Reshaping a minibinder against an S1 motif protein

The starting design is a helical minibinder of 67 residues that rests its second and third helices against an S1 motif domain-containing protein from Actinomycetes. All structures and outcomes described here are computed predictions, untested by experiment.

Target sequence: MRPWRSVDGQFLYLPAGQDVWDQLRSRLQLGQQLTGTVVWVPNPRATGIGVDVDLPIGGFVDVFQLPHDTTRWPVVGTQMAFYVWWMDDRPQIRLLPADPHYRREDFDEWVLHEDTLAAAAYRAHHGTG

Starting binder: MSIAEVAEKLLEAIENDDSEEVREILYKYHKEIRDDYELLEILSAFDDKEEAIRDIKERIAKLKKKQ

Computed backbone of the complex, before any changes:
Amino acid sequence: MRPWRSVDGQFLYLPAGQDVWDQLRSRLQLGQQLTGTVVWVPNPRATGIGVDVDLPIGGFVDVFQLPHDTTRWPVVGTQMAFYVWWMDDRPQIRLLPADPHYRREDFDEWVLHEDTLAAAAYRAHHGTG
Amino acid sequence: MSIAEVAEKLLEAIENDDSEEVREILYKYHKEIRDDYELLEILSAFDDKEEAIRDIKERIAKLKKKQ
Repeated sequence: MRPWRSVDGQFLYLPAGQDVWDQLRSRLQLGQQLTGTVVWVPNPRATGIGVDVDLPIGGFVDVFQLPHDTTRWPVVGTQMAFYVWWMDDRPQIRLLPADPHYRREDFDEWVLHEDTLAAAAYRAHHGTG
Repeated sequence: MSIAEVAEKLLEAIENDDSEEVREILYKYHKEIRDDYELLEILSAFDDKEEAIRDIKERIAKLKKKQ
């Protein structure tokens, strides 16, 4: 069952539950590539984008991963590759677009200096550093 | 700047319907909020402005208790 649902042109995120998330996150790895379809882009474009990755838990790309130029954000219906960026107790898969076109303009420089655990994991998985 | 101060800036921007300011705050202060996923979840998961305001106010109160 997919957690994203369309209601009157809006997608709502309804996760399957913590037990399902605990099982799923044990099978996912940081840096793992997933294919997903963009199903939610806010209007106005402020917080990020919702992604259906054909799993019982939905994906999300946070705004600080995305271009400052919001015309470069993918539109609803775009099917594209993502990397698992981060996972914690919140039942949501945090994603990074695999295509640099859909990332913040300064991503390569930013990720080298970003002191979060997520960025460190990215650098370890993608050989930058 | 503390995460409580960042949350207060977000609350004001949301109350003023200033979505561009919300985006700029999140972009500029992501390091301050990167470990407070409750704030990010409030902003990413809801389509109801009044619910978001209520949830952010509650989060600010918890942050000021210094837990």

On binder helix 2, S19, V22, R23 and L26 lie along the target's P44 to T47 loop, while Y27 and H30 meet target F64. On helix 3, Y37, E41 and S44 touch target D88, R90 and F60, respectively. Each mutant is made from the best design so far, the incumbent, and compared with it. Residues belong to the binder unless marked as the target's.

1. The first mutant combines S44M and D47P. S44 rests on target F60, and D47 grazes target Q10. The pair is predicted to be tolerated, without benefit, so the starting design stays. Methionine additionally reaches target W4 and Q92, while proline makes no lasting contact. A wider footprint need not mean a better design.

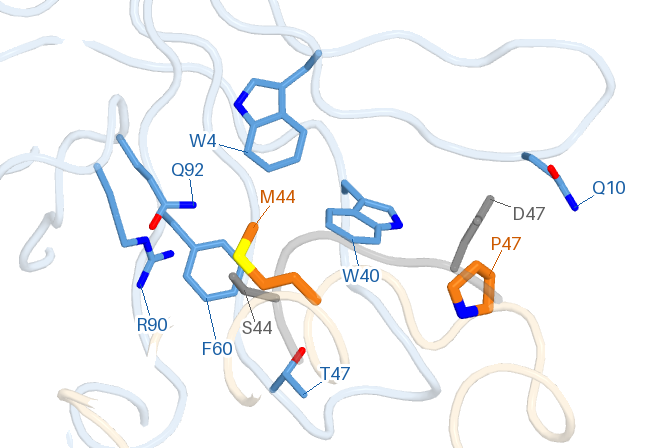
S44M and D47P near target W4, Q10, F60 and Q92, with old side chains gray, new ones orange and target residues blue. Only one of the repeated predictions is pictured each time, with dashes for its possible hydrogen bonds; the text follows the consensus of the predictions, so the two can differ.

2. L26V, H30Y and E41Q come together. L26 touches target T47 and V63, H30 meets target F64, W110 and E114, and E41 leans on target R90. Predicted affinity is lower, and the swaps are dropped. The mutant cannot be placed reliably on the target, so the cause remains uncertain.

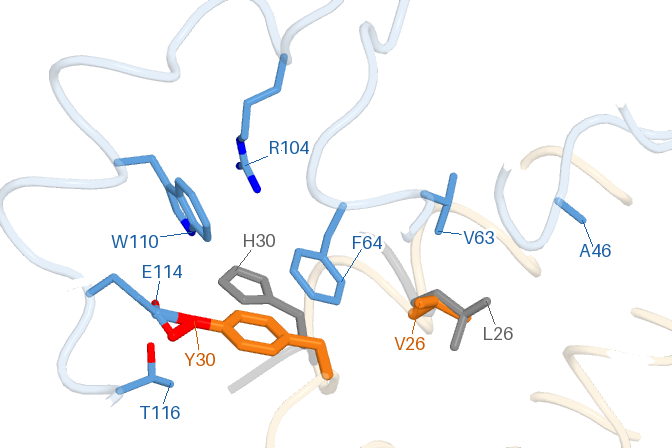
H30Y and L26V beside target V63, F64, W110 and E114.

3. A45F enlarges a helix 3 alanine that has no consistent target contact. The swap is predicted to be advantageous and enters the incumbent. F45 lies against target R2 and W4, its backbone hydrogen-bonds to that arginine, and the binder shifts position. The ring probably supplies an anchor on surface that alanine cannot reach.

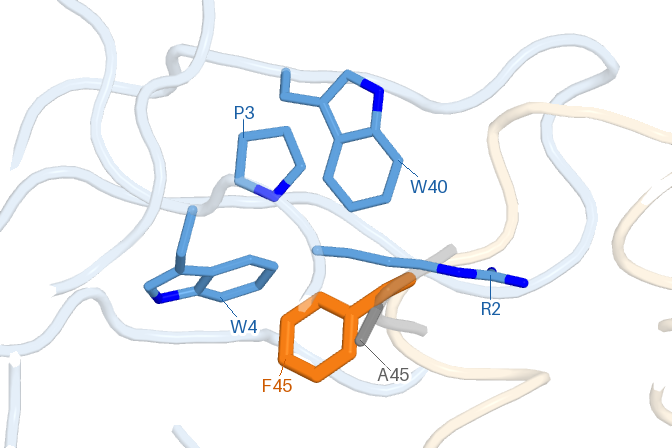
A45F with target R2, P3 and W4.

4. Y37H and E41D shorten two helix 3 residues that now engage target R90, Y37 through packing and a backbone hydrogen bond, E41 through a salt bridge. Predicted affinity is higher, and both are kept. H37 hydrogen-bonds to the same arginine, and D41 preserves the salt bridge. Compact polar groups may fit it better, though neither swap can be credited alone.

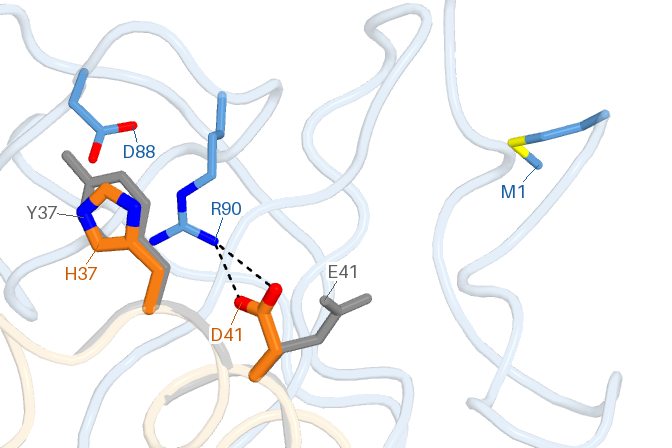
Y37H and E41D near target D88 and R90.

5. L26Y and H30V alter helix 2, where L26 contacts target T47 and V63, and H30 contacts target F64. The pair is predicted to be severely damaging and is discarded. Y26 retains only target V63, V30 still meets target F64, and L43 loses its backbone hydrogen bond to target T47. Tyrosine may crowd the loop, or valine may replace histidine poorly.

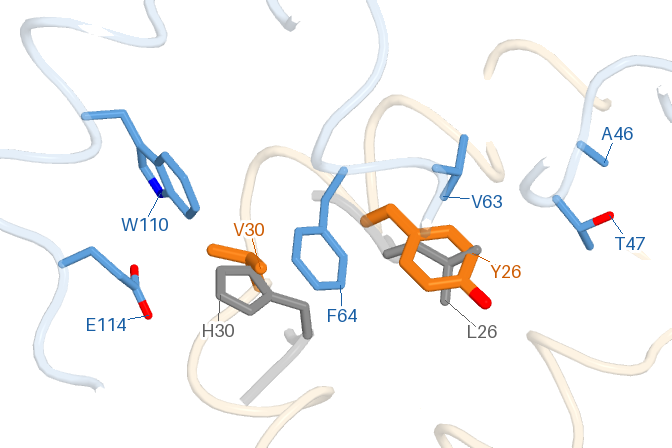
L26Y and H30V beside target T47, V63 and F64.

6. The reversion H37Y accompanies the loop swaps F46Y and D47Q. H37 hydrogen-bonds to target R90, F46 touches target T47, and D47 brushes target W40. The incumbent stays, as predicted affinity is lower. Y37 meets target D88 and R90, Y46 keeps its partner, and Q47 reaches target Q10 and F11. Losing the histidine may outweigh these additions.

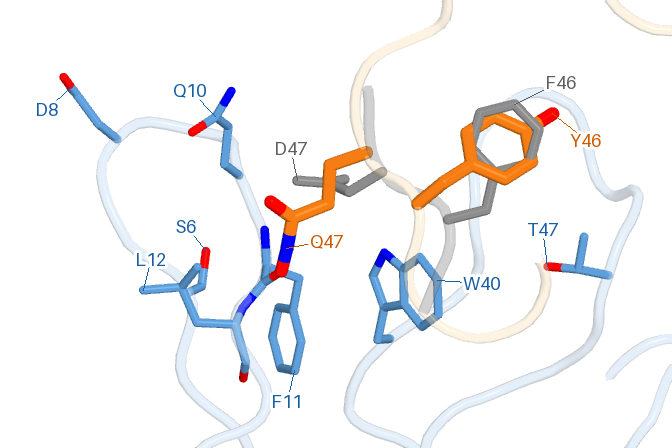
D47Q and F46Y near target Q10, F11, W40 and T47.

7. D48P and E51K remove acids from a loop and helix 4, neither in steady contact with the target. Both together are predicted to be tolerated, but bring no gain and are not kept. The new residues also stay clear, which probably explains the indifference.

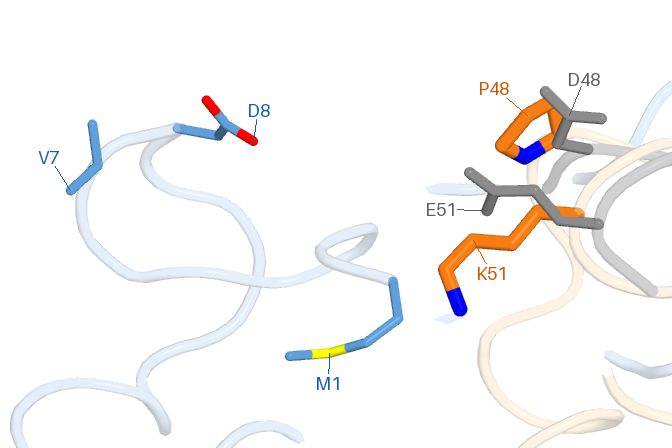
E51K and D48P with target M1, V7 and D8.

8. R34I replaces a helix 2 arginine lying on target W86, while E51Q changes a position outside the interface. This mutant is predicted to be damaging and is set aside. I34 contacts target F64 and T116 instead, and L40 also loses target W86. Uncovering that tryptophan is a plausible cost.

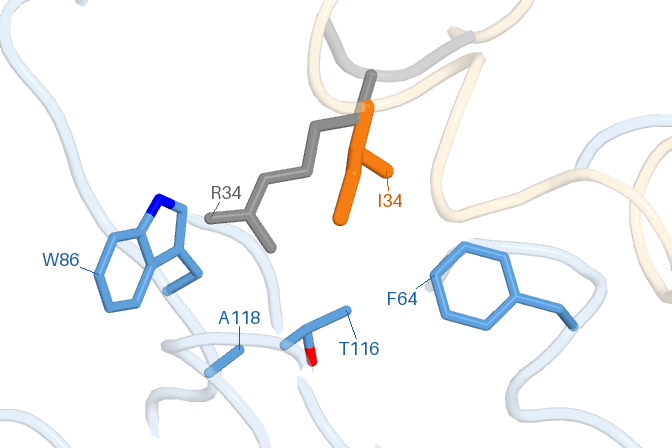
R34I among target F64, W86 and T116.

9. L26V, now alone, trims the leucine on target T47 and V63. Predicted affinity is essentially unchanged, and leucine stays. Valine holds target V63 while L43 settles against target T47, perhaps compensating. This hints that the other swaps caused the loss in mutant 2, although the background differs.

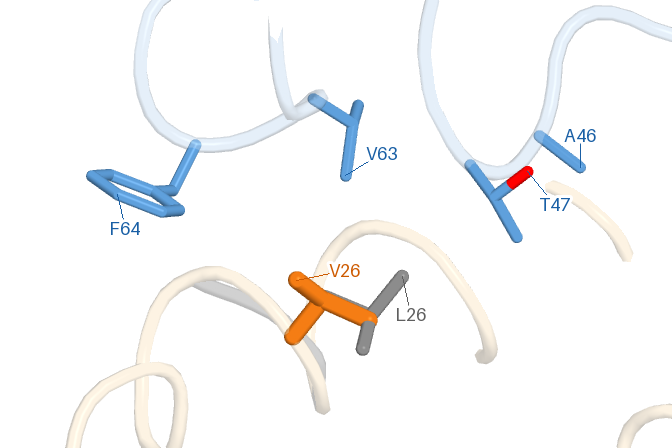
L26V beside target T47 and V63.

10. Y27M replaces a tyrosine that nestles against target F64, H68 and R104 and hydrogen-bonds to the backbone of target L66 and H68. Predicted affinity is far lower, so tyrosine remains. Methionine touches target F64 and H68 but loses the arginine contact and both bonds. The ring, its hydroxyl or both appear important.

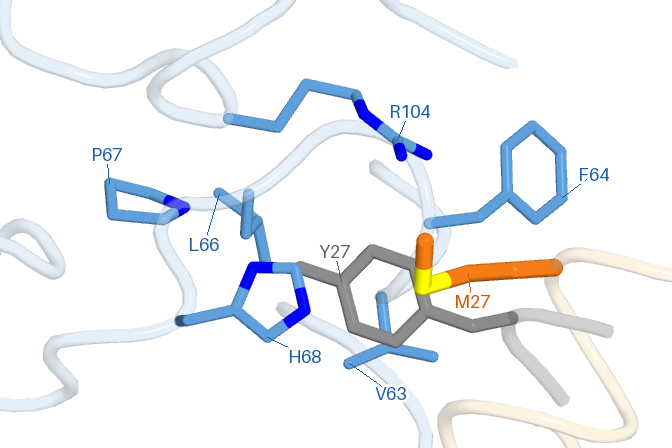
Y27M with target F64, L66, H68 and R104.

11. Y27F removes just the hydroxyl that bonds to the target backbone, and E51H alters the noncontacting glutamate. The combination is predicted to be strongly damaging and is rejected. F27 packs against target V63, F64, H68 and R104 without hydrogen bonds. Since H51 makes no steady contact, the missing hydroxyl is the likelier cause.

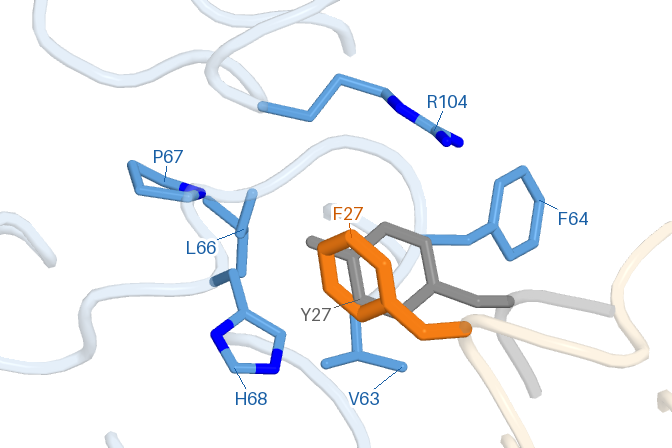
Y27F near target F64, L66, H68 and R104.

12. S19G, R23H and L40F span both interface helices. S19 touches target P44, and L40 touches target W86 and R94. R23 bonds to the target R45 backbone and meets target A46, V63 and T70. Predicted affinity is lower, and none is retained. G19 only skims target R45, H23 loses the backbone bond, and F40 keeps only target R94. A looser hold on the target loop may contribute.

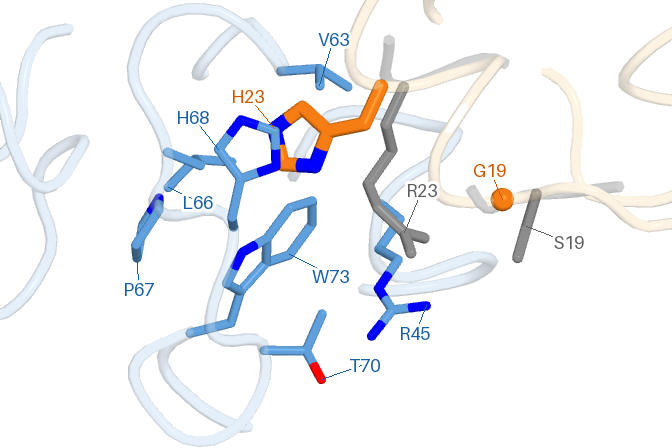
R23H and S19G beside target R45, V63 and H68.

13. S19F and R23N revisit the serine on target P44 and the arginine bonded to target R45. The pair is predicted to be advantageous, giving a new incumbent. F19 covers target P44 and A46, while N23 hydrogen-bonds to the backbone of both target R45 and T47. The loop seems to suit a ring over its nonpolar side chains and a short amide beside its backbone.

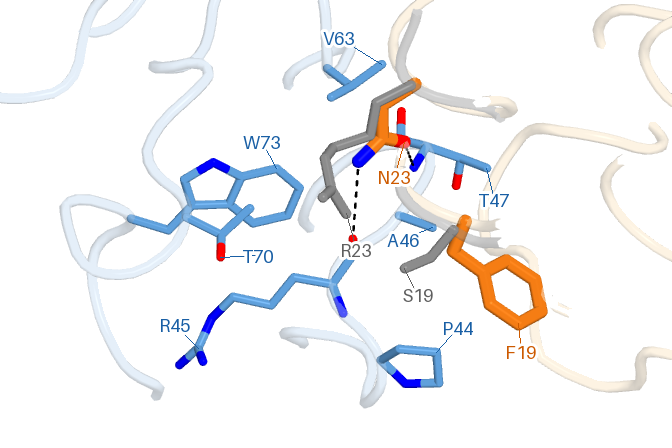
R23N and S19F along target P44, R45, A46 and T47.

14. Y27F is paired with R34F, changing the tyrosine bonded to target L66 and H68 and the arginine on target W86. Predicted affinity is much lower, and the incumbent stands. F34 contacts target F64 and W86, while F27 again keeps its packing without the bonds. The parallel with mutant 11 points to the hydroxyl, though R34F may share responsibility.

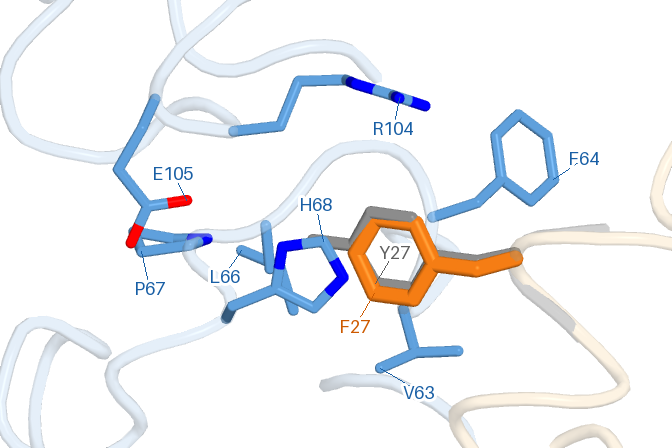
Y27F among target V63, F64, L66 and H68.

15. L26M, L40W and D47Q come next. L26 sits on target T47 and V63, L40 on target R94, and D47 grazes target W40. Predicted affinity is higher, and all three are carried forward. M26 keeps the same partners, and Q47 makes only glancing contacts. Binder W40 spreads across target D62, W86 and R94 and hydrogen-bonds to the aspartate. Its broad indole, with an NH donor, is the likeliest contributor, though it is not tested alone.

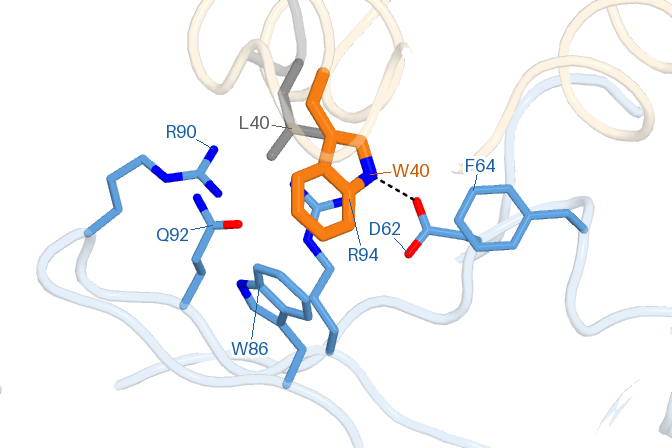
L40W with target D62, W86 and R94.

16. F19N and V22D introduce polar groups where F19 covers target P44 and A46 and V22 brushes target T47. They are predicted to be highly damaging and are dropped. Both new residues scarcely reach the loop, and N23 loses its packing and its bond to target T47. Nonpolar neighbors may help seat that asparagine.

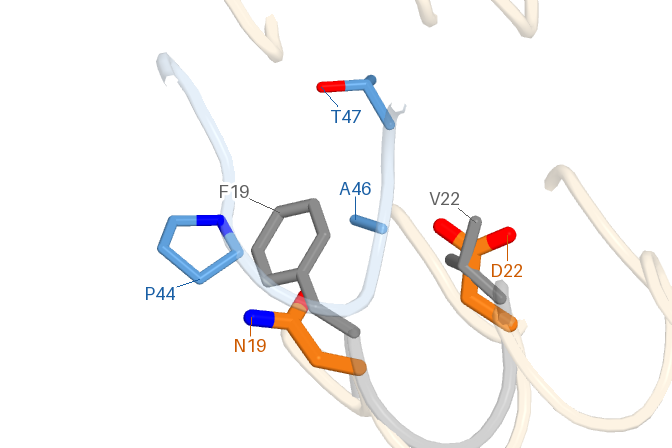
F19N and V22D near target P44, A46 and T47.

17. H30S, W40L and F46Y are combined. H30 touches target F64 and bonds to target W110 and E114, binder W40 spans target D62, W86 and R94, and F46 skims target W40 and T47. Predicted affinity is far lower, leaving the incumbent in place. S30 retains only target F64, L40 only target R94, and Y46 remains marginal. Lost packing and hydrogen bonds at positions 30 and 40 probably explain the drop.

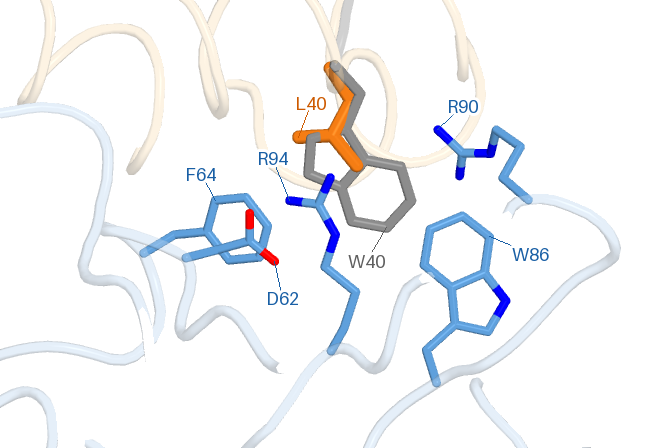
W40L beside target D62, W86 and R94.

18. E24D and Y27W change a glutamate bonded to target H68 and the tyrosine bonded to the nearby backbone. The pair is predicted to be tolerated, with no advantage, and is not adopted. D24 keeps its bond, while W27 preserves the packing and bonds to the target V63 backbone instead. Position 27 apparently needs an aromatic hydrogen-bond donor, which either residue supplies.

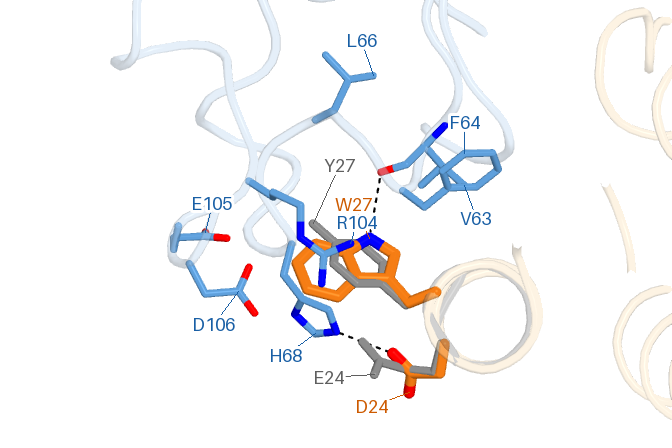
Y27W and E24D with target V63, F64, H68 and R104.

19. F45L replaces the ring now lying against target W4, Y13, F60 and Q92. The swap is predicted to be damaging, so phenylalanine stays. Leucine touches only target R2 and W4, suggesting that it is too small to span this largely aromatic patch.

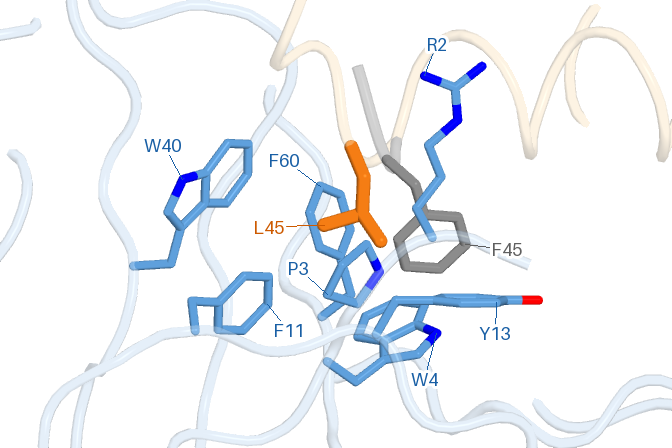
F45L near target R2, W4, Y13 and F60.

The best design overall is mutant 15, with far higher predicted affinity than the start and a confidently modelled interface. It carries S19F, R23N, L26M, Y37H, L40W, E41D, A45F and D47Q.

Final binder: MSIAEVAEKLLEAIENDDFEEVNEIMYKYHKEIRDDHELWDILSFFQDKEEAIRDIKERIAKLKKKQ

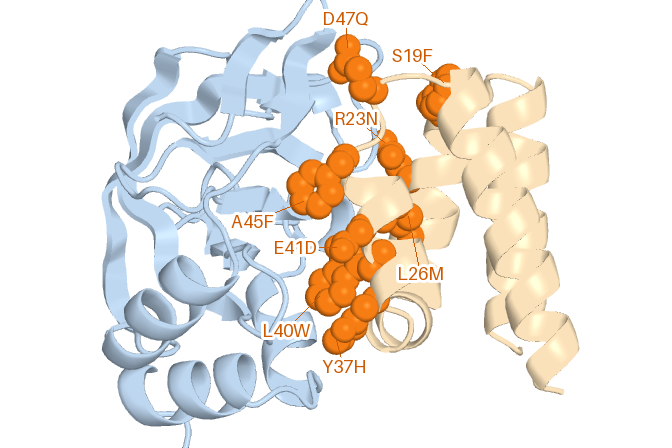
The final complex, with the target pale blue, the binder pale orange and side chains that differ from the start as orange spheres.

On helix 2, the predictions favor an aromatic donor at position 27, tyrosine or tryptophan, that reaches the target backbone. They also favor nonpolar residues at 19 and 22 and a short amide at 23 along the target's P44 to T47 loop. Position 26 accepts a modest aliphatic side chain, while H30 and R34 combine packing with polar bonds to target E114.

On helix 3, the favored set is histidine at 37 and aspartate at 41 around target R90, tryptophan at 40 beside target D62, and phenylalanine at 45 against target W4, Y13 and F60. Changes at 48 and 51 offer no evident benefit. The clearest things to avoid are losing the donor at 27 and shrinking the ring at 45. Combined swaps also argue against making 19 and 22 polar together, placing a bulky ring at 26, shortening H30, or putting a nonpolar residue in place of R34.